The surface that the antibody covered on its target, a fungal DUF423 domain-containing protein, had two parts. One was a short loop running into a charged helix, and the other was a helical stretch where lysines and an aspartate gave way to glycine and prolines.

The target sequence was: MPSNVLLKAAAILGGTSIGLCSYGSHSIKNIQGITERQIESWSTASKYQQFGALSLLCLYSISKTSAIKPKRISLSATLIFSGTLMFSGSIYLLVLNKDRFKFLGPVTPIGGLAMMAGWFALLF

The starting antibody Fv was: VH: EVQLVQSGAEVKKPGSSVKVSCKASGYTFIYYMLSWVRQAPGQGLEWMGVILSLLAQINYAQKFQGRVTITADESTSTAYMELSSLRSEDTAVYYCARDEGGNGETLDYWGQGTLVTVSS VL: NFMLTQPHSVSESPGKTVTISCTRSSGSIKRDAVQWYQQRPGSAPTTVIYENTKRASGVPDRFSGSIDSSSNSASLTISGLKTEDEADYYCQSEGDIRYTLVFGGGTKLTVL

In silico complex, binder last:
Amino acid sequence: MPSNVLLKAAAILGGTSIGLCSYGSHSIKNIQGITERQIESWSTASKYQQFGALSLLCLYSISKTSAIKPKRISLSATLIFSGTLMFSGSIYLLVLNKDRFKFLGPVTPIGGLAMMAGWFALLF
Amino acid sequence: EVQLVQSGAEVKKPGSSVKVSCKASGYTFIYYMLSWVRQAPGQGLEWMGVILSLLAQINYAQKFQGRVTITADESTSTAYMELSSLRSEDTAVYYCARDEGGNGETLDYWGQGTLVTVSS
Amino acid sequence: NFMLTQPHSVSESPGKTVTISCTRSSGSIKRDAVQWYQQRPGSAPTTVIYENTKRASGVPDRFSGSIDSSSNSASLTISGLKTEDEADYYCQSEGDIRYTLVFGGGTKLTVL
């Protein structure tokens, strides 16, 4: 990820995660047949989106130093960004309309693994 | 279209093992969880465990932990359930069933069942 | 894990309405979606209701599911009862541990 895209991605994910967290605290309960597990999953999704956004913001700040090679930052940022979208995005869609998006069930854990790989990429 | 075809009935002696197969067709095997459920004669349904091949994730019911082994062969789209140290109480019909959407909630397709009889 | 408790048996006359309860012993009945399965003698179970209230494909609309938070229970209601509805009925939800399942003890429905 280029440095200018990285800051914008962090800002969008961070800002939207707060809005989604707010929806999950109140309005989500209006979904017909919503379960408490689904409300908890939404909360987890919004919290991990906040974590992903903050991680990208930190990588942006680090990218302004010589502490880590640009290629390693780009790999880590790409994995964290895509993993965050897959993890949190699949949960949001599954909660909003499970019948339509039930095929996204496996995408959630794959997204989680991508986020993990993005973090571990900083070791190399 | 979706089918789960199980291996045939078995008669076993106490202390032995049984391995029941479940061949899946009509869907992408590795994307869906597959559960094993048993039913003793005149009794209710009892969940035994689940496998999701894509993530190599396996969970067992605590009652069967240490005696049950669930495996899968992705190349043949076949799941296996092996129950060891058999007792007469393990006489039951054993079912495999697919979880719709991979979320561990609804068993939407069931195999025909495999009767396992444990007698001396 | 929690238990799902069902009445052992229920009976009712053709044309009438029957309700089968499913009471959760700990935690909220709203925590996880409740499924209902029908099992006829000698056959594998089939889904009747999923996600608390949704009818499976091919299930008549005289079958309905509901949740009652005050009694911490789910219910399967069959109106216009027919002799073909005579079967065992099981409720089921996800357990406390993700991807584990809990079944109710089952209810034998007799149509007299």

Each variant was ranked against the working design, the best one up to that point. All structures and outcomes came from computation, so they were predictions of binding rather than measurements. Numbering ran sequentially along each chain, with antibody residues marked VH or VL and all others belonging to the target.

The first design changed VL Arg31 to Ala and VL Glu94 to Tyr. The arginine had formed a salt bridge with target Glu40 and backbone hydrogen bonds with Glu36 and Arg37, while the glutamate had paired with Arg37. Predicted affinity decreased sharply, and no reliable binding pose emerged. Losing both salt bridges to this helix was a likely cause, though neither mutation was isolated.

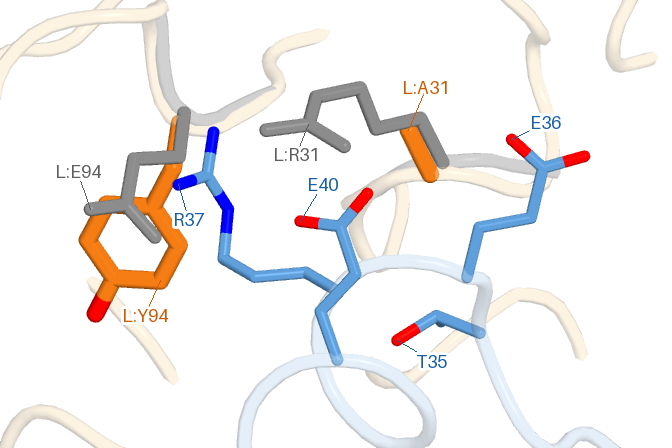
VL Arg31 to Ala and VL Glu94 to Tyr, laid onto the earlier pose, with old side chains gray, new ones orange, and target Thr35, Glu36, Arg37 and Glu40 blue. Here and below, any dashes link polar atoms that lie close in one sampled model; only those that persist from model to model count as bonds in the text.

Next came VH Tyr31 to Leu and VL Tyr50 to Phe. The first tyrosine had rested against target Pro106, and the second had grazed Asp99. Predicted affinity decreased, and the pose was uncertain. Aromatic rings stack well on proline, so leucine may have been a poorer partner, but the missing VL hydroxyl could also have mattered.

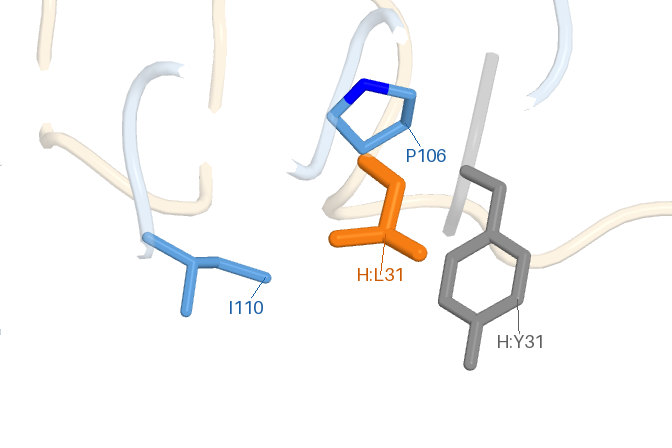
VH Tyr31 to Leu, beside target Pro106 and Ile110.

A single mutation, VL Arg31 to Glu, reversed the charge that had paired with target Glu40. The result was a large decrease in predicted affinity. The antibody could not be placed with confidence, but an acid beside Glu36 and Glu40 would plausibly have turned attraction into repulsion.

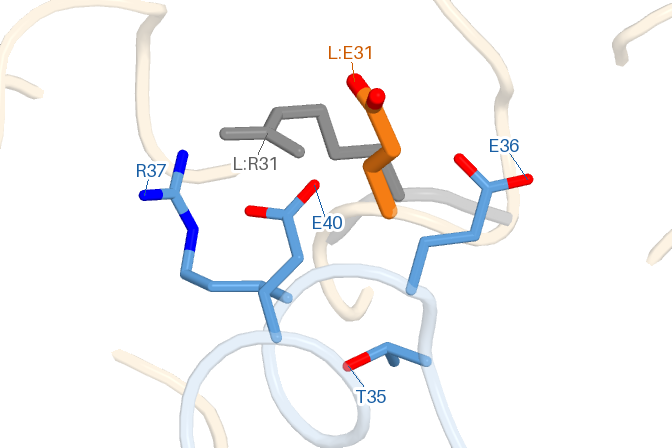
VL Arg31 to Glu, overlaid on the earlier pose near target Glu36, Arg37 and Glu40.

The fourth design combined VH Glu100 to Asp, VH Glu105 to Asp, VL Asp32 to Gly and VL Arg98 to Pro. The original acids had formed salt bridges with target Lys102, Lys98 and Arg37, respectively, and the arginine had lain against Arg37. Predicted affinity decreased. With no dependable pose, the cause stayed open: shorter acids might have fallen short of the lysines, or glycine and proline might have altered the VL loops.

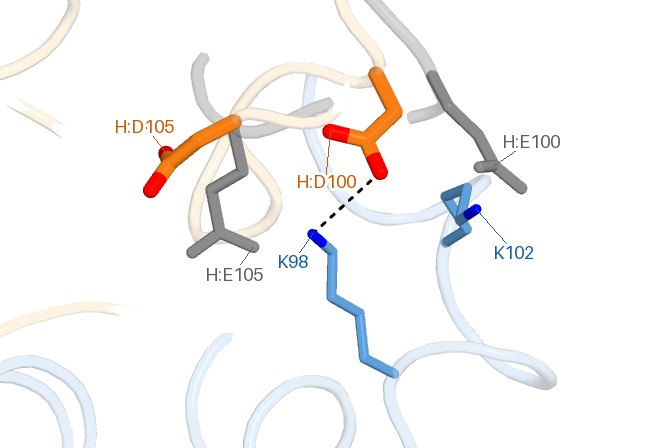
VH Glu100 to Asp and VH Glu105 to Asp, with target Lys98 and Lys102.

VH Leu52 to Tyr altered a position that had made no lasting contact with the target. Predicted affinity increased, and this became the working design. The tyrosine only brushed Pro106 and Pro109, but nearby VH Leu54 now packed against Pro109. The larger ring may therefore have helped by settling its loop onto the prolines.

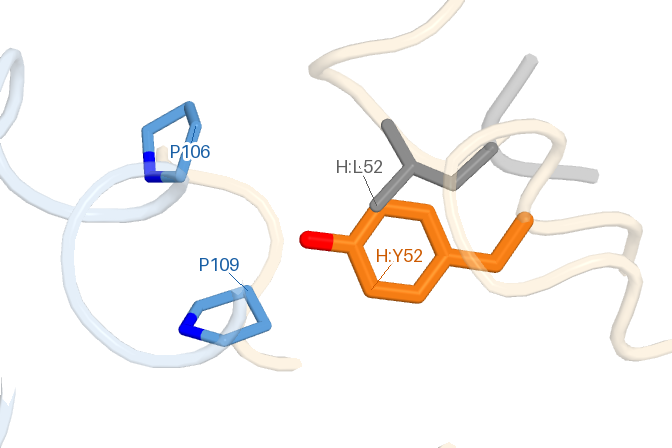
VH Leu52 to Tyr, near target Pro106 and Pro109.

The sixth design carried VH Gly101 to Ala, VH Asn103 to Arg, VL Arg31 to Pro and VL Tyr50 to Asp. The glycine had lightly touched target Gly105, and the asparagine Leu94 and Lys98. VL Arg31 had bridged to Glu40, and the tyrosine had hydrogen-bonded to Asp99. Together they decreased predicted affinity steeply, leaving no trustworthy pose. Proline could not supply the salt bridge, and the new charges may have been repelled by Lys98 and Asp99.

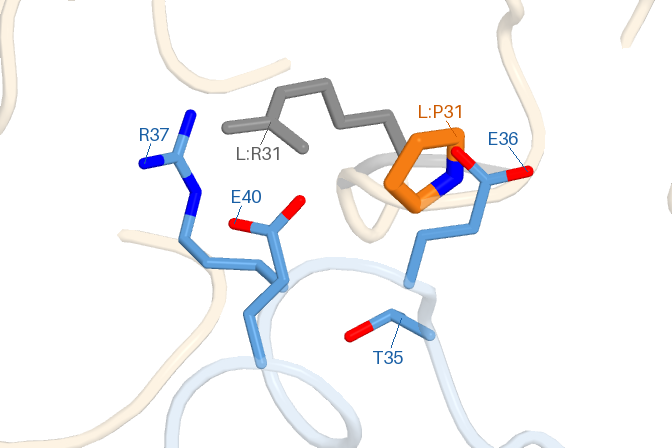
VL Arg31 to Pro, laid onto the earlier pose beside target Glu36, Arg37 and Glu40.

Another design joined VH Leu54 to Met with VL Arg31 to Trp, VL Asp32 to Glu and VL Glu94 to Asn. The leucine had covered target Pro106 and Pro109, the arginine had paired with Glu40, and both acids with Arg37. Predicted affinity decreased greatly. Tryptophan packed along the helix and VL Glu32 kept a bridge to Arg37, but asparagine scarcely reached it. Methionine retained only Pro106, while VH Tyr31 and VL Tyr50 lost their packing. Added bulk apparently could not make up for the lost contacts.

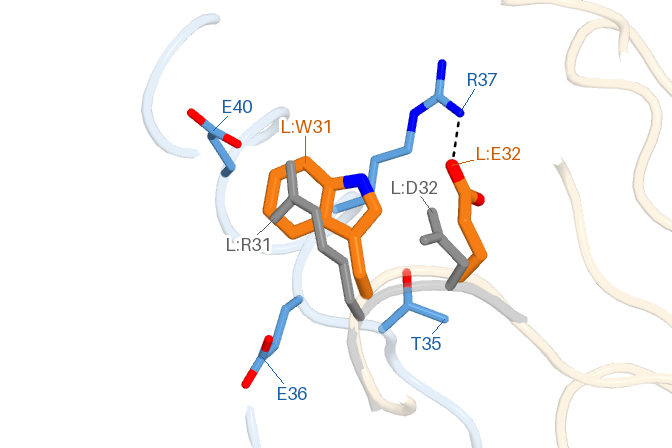
VL Arg31 to Trp and VL Asp32 to Glu, with target Glu36, Arg37 and Glu40.

The eighth design changed VL Asp32 to Ser and VL Thr53 to Tyr. The aspartate had bridged to target Arg37, whereas the threonine had lacked a steady partner. An increase in predicted affinity made this the working design. Serine only skimmed Thr35 and Arg37, and VL Arg31 stopped packing against Glu36, but the tyrosine lay against Gln32 and hydrogen-bonded to its backbone. That hold on the target loop may have outweighed the lost salt bridge.

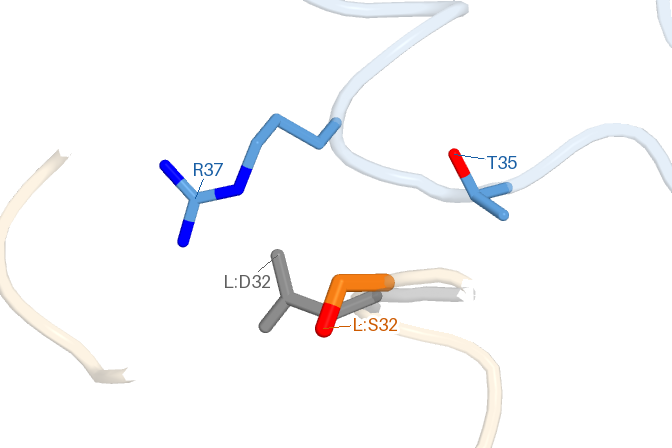
VL Asp32 to Ser, beside target Thr35 and Arg37.

VL Ser32 to His then replaced that small side chain at the edge of Thr35 and Arg37. Predicted affinity decreased. Histidine packed against Arg37, which gained a salt bridge to VH Glu105 but lost its hydrogen bond to the VL Gly95 backbone. The ring seemed to have nudged the target arginine out of a more favorable arrangement.

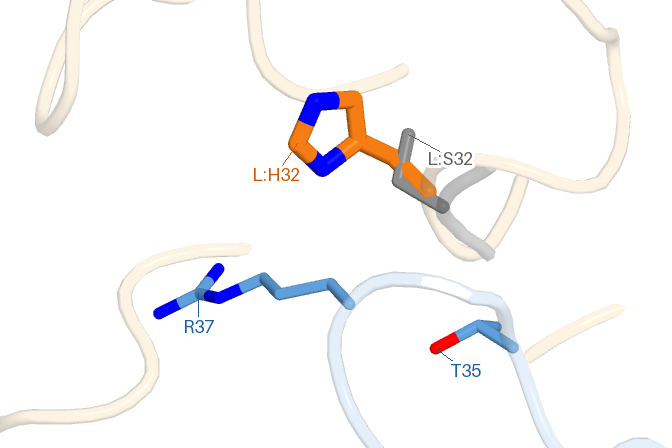
VL Ser32 to His, beside target Thr35 and Arg37.

The tenth design brought together VH Leu54 to Met, VL Arg31 to Asn, VL Ser32 to Glu and VL Tyr53 to Leu. The leucine had contacted target Pro109 and Ile110, the arginine Arg37 and Glu40, and the tyrosine Gln32, while the serine had grazed Thr35 and Arg37. A large decrease in predicted affinity followed, with no convincing pose. Removing the side chains that bonded to Glu40 and Gln32 probably contributed.

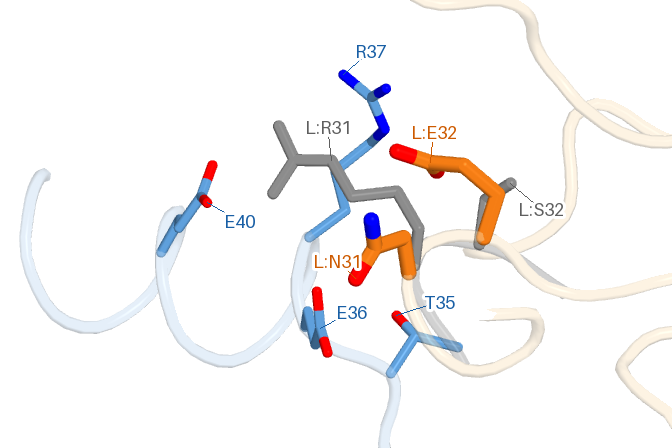
VL Arg31 to Asn and VL Ser32 to Glu, overlaid on the earlier pose near target Thr35, Glu36, Arg37 and Glu40.

Then came VH Leu55 to Asp and VL Ser28 to Met. The leucine had sat against target Pro109, and the serine had just reached Glu36. Predicted affinity decreased sharply. Methionine packed against Glu36, but aspartate hardly met Pro109. The likelier culprit was the charge placed at a nonpolar contact, although the two mutations were not separated.

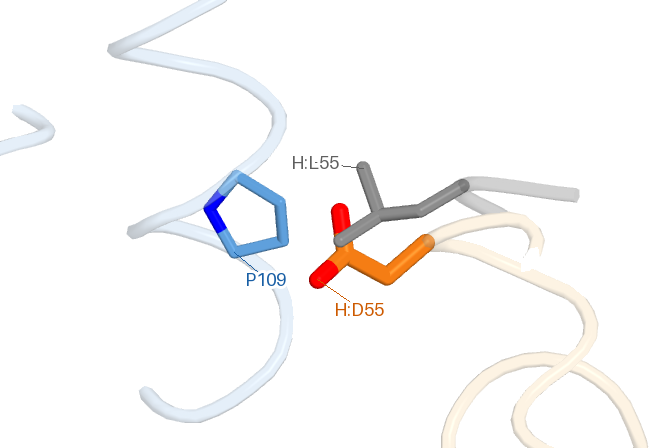
VH Leu55 to Asp, next to target Pro109.

The twelfth design made VH Glu105 to Tyr, VL Ser28 to His, VL Glu51 to Ala and VL Asn52 to Tyr. VL Glu51 had sat near the like charge of target Asp99, and the others had lightly touched Lys98, Glu36 and Gly33, respectively. Predicted affinity increased, and all four entered the working design. VL Tyr52 packed against Gly33 and Thr35, and alanine removed the acid near Asp99. VH Tyr105 found no steady partner, yet VH Gly102 and VH Asn103 gained hydrogen bonds to the backbones of Lys102 and Gly105. Better packing, less repulsion and a resettled VH loop could each have helped.

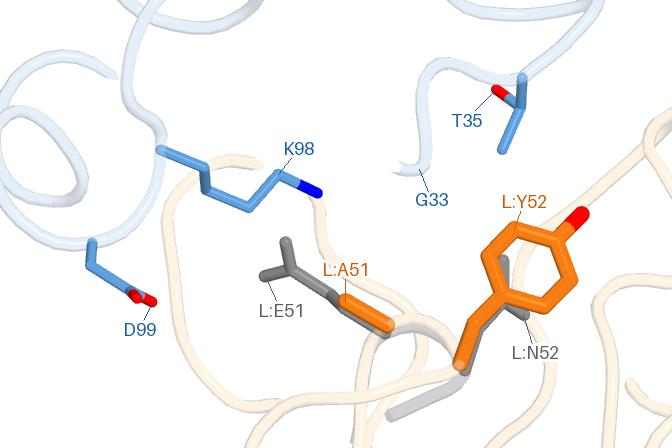
VL Asn52 to Tyr and VL Glu51 to Ala, with target Gly33, Thr35, Lys98 and Asp99.

VL His28 to Ser reversed one of those mutations, at a histidine that had only brushed target Glu36. Predicted affinity was essentially unchanged, and the working design kept histidine. Serine made the same glancing contact, suggesting that the preceding gain had come from among the other three mutations.

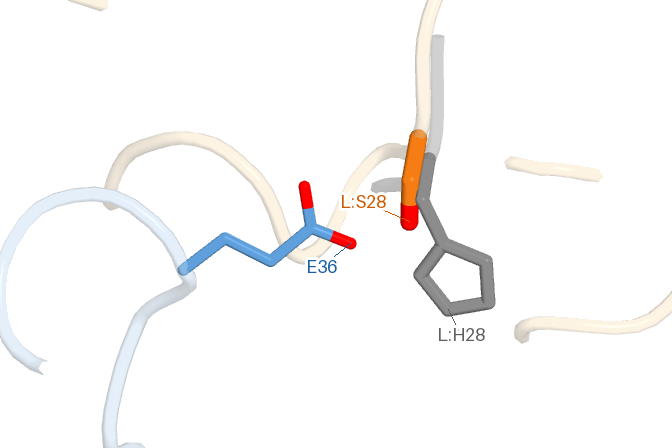
VL His28 to Ser, near target Glu36.

The next design combined VH Leu54 to Tyr, VH Gly104 to Tyr, VL Lys30 to Asn and VL Arg31 to Asn. The leucine had rested on target Pro106 and the glycine had skirted Lys98. The lysine had shared a backbone hydrogen bond with Glu36, and the arginine had engaged Glu36, Arg37 and Glu40. Predicted affinity decreased heavily, and the pose was unresolved. Loss of the Glu40 bridge was again a suspect, as was crowding by the new rings.

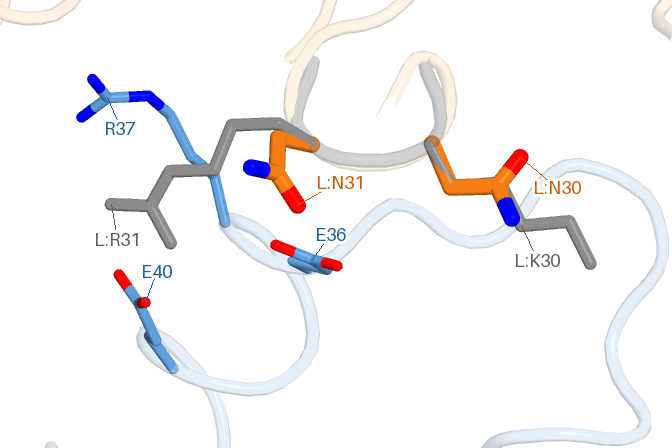
VL Arg31 to Asn and VL Lys30 to Asn, laid onto the earlier pose beside target Glu36, Arg37 and Glu40.

VH Gly104 to Asn was paired with VL Asp96 to His. The glycine had made slight contact with target Lys98, and the aspartate's backbone had hydrogen-bonded to Arg37. The pair produced a large decrease in predicted affinity. Histidine kept that backbone bond and asparagine packed against Lys98, but VH Asn103 lost its bond to Gly105, and VL Arg98 came close to the like-charged Arg37. A disturbed VH loop or a more positive setting for Arg37 might have been responsible.

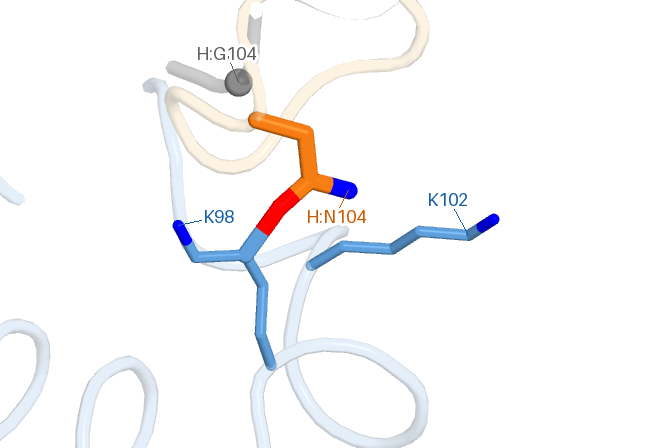
VH Gly104 to Asn, with target Lys98 and Lys102.

The twelfth design thus ranked highest, with predicted affinity far above the start. It carried VH Leu52 to Tyr and VH Glu105 to Tyr and, in VL, Ser28 to His, Asp32 to Ser, Glu51 to Ala, Asn52 to Tyr and Thr53 to Tyr.

Its sequence was: VH: EVQLVQSGAEVKKPGSSVKVSCKASGYTFIYYMLSWVRQAPGQGLEWMGVIYSLLAQINYAQKFQGRVTITADESTSTAYMELSSLRSEDTAVYYCARDEGGNGYTLDYWGQGTLVTVSS VL: NFMLTQPHSVSESPGKTVTISCTRSSGHIKRSAVQWYQQRPGSAPTTVIYAYYKRASGVPDRFSGSIDSSSNSASLTISGLKTEDEADYYCQSEGDIRYTLVFGGGTKLTVL

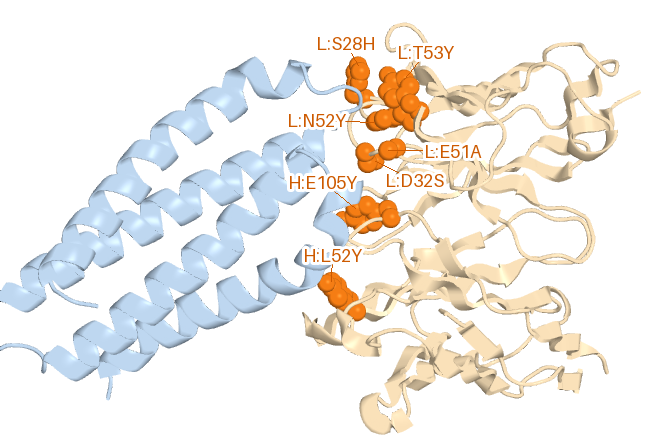
The final complex, with the target pale blue, the antibody pale orange, and side chains that differed from the start as orange spheres.

At the charged helix, the predictions favored complementary charges: VL Arg31 for target Glu40, and VL Glu94 for Arg37, supported by the backbones of VL Gly95 and VL Asp96. On the adjoining loop they favored aromatic cover from VL Tyr52 and VL Tyr53. Across the site, VH Glu100 paired with Lys98 and Lys102, VL Tyr50 and VL Lys54 met Asp99, and the prolines suited the nonpolar surfaces of VH Tyr31, VH Leu54 and VH Leu55, with VH Tyr52 alongside.

Every design that replaced VL Arg31 ranked far lower, although only the charge reversal was tested alone. The predictions also preferred serine to bulkier histidine at VL position 32. More tentatively, because those mutations came in groups, they favored leaving VH Gly104 small and keeping acids away from target Pro109 and Asp99.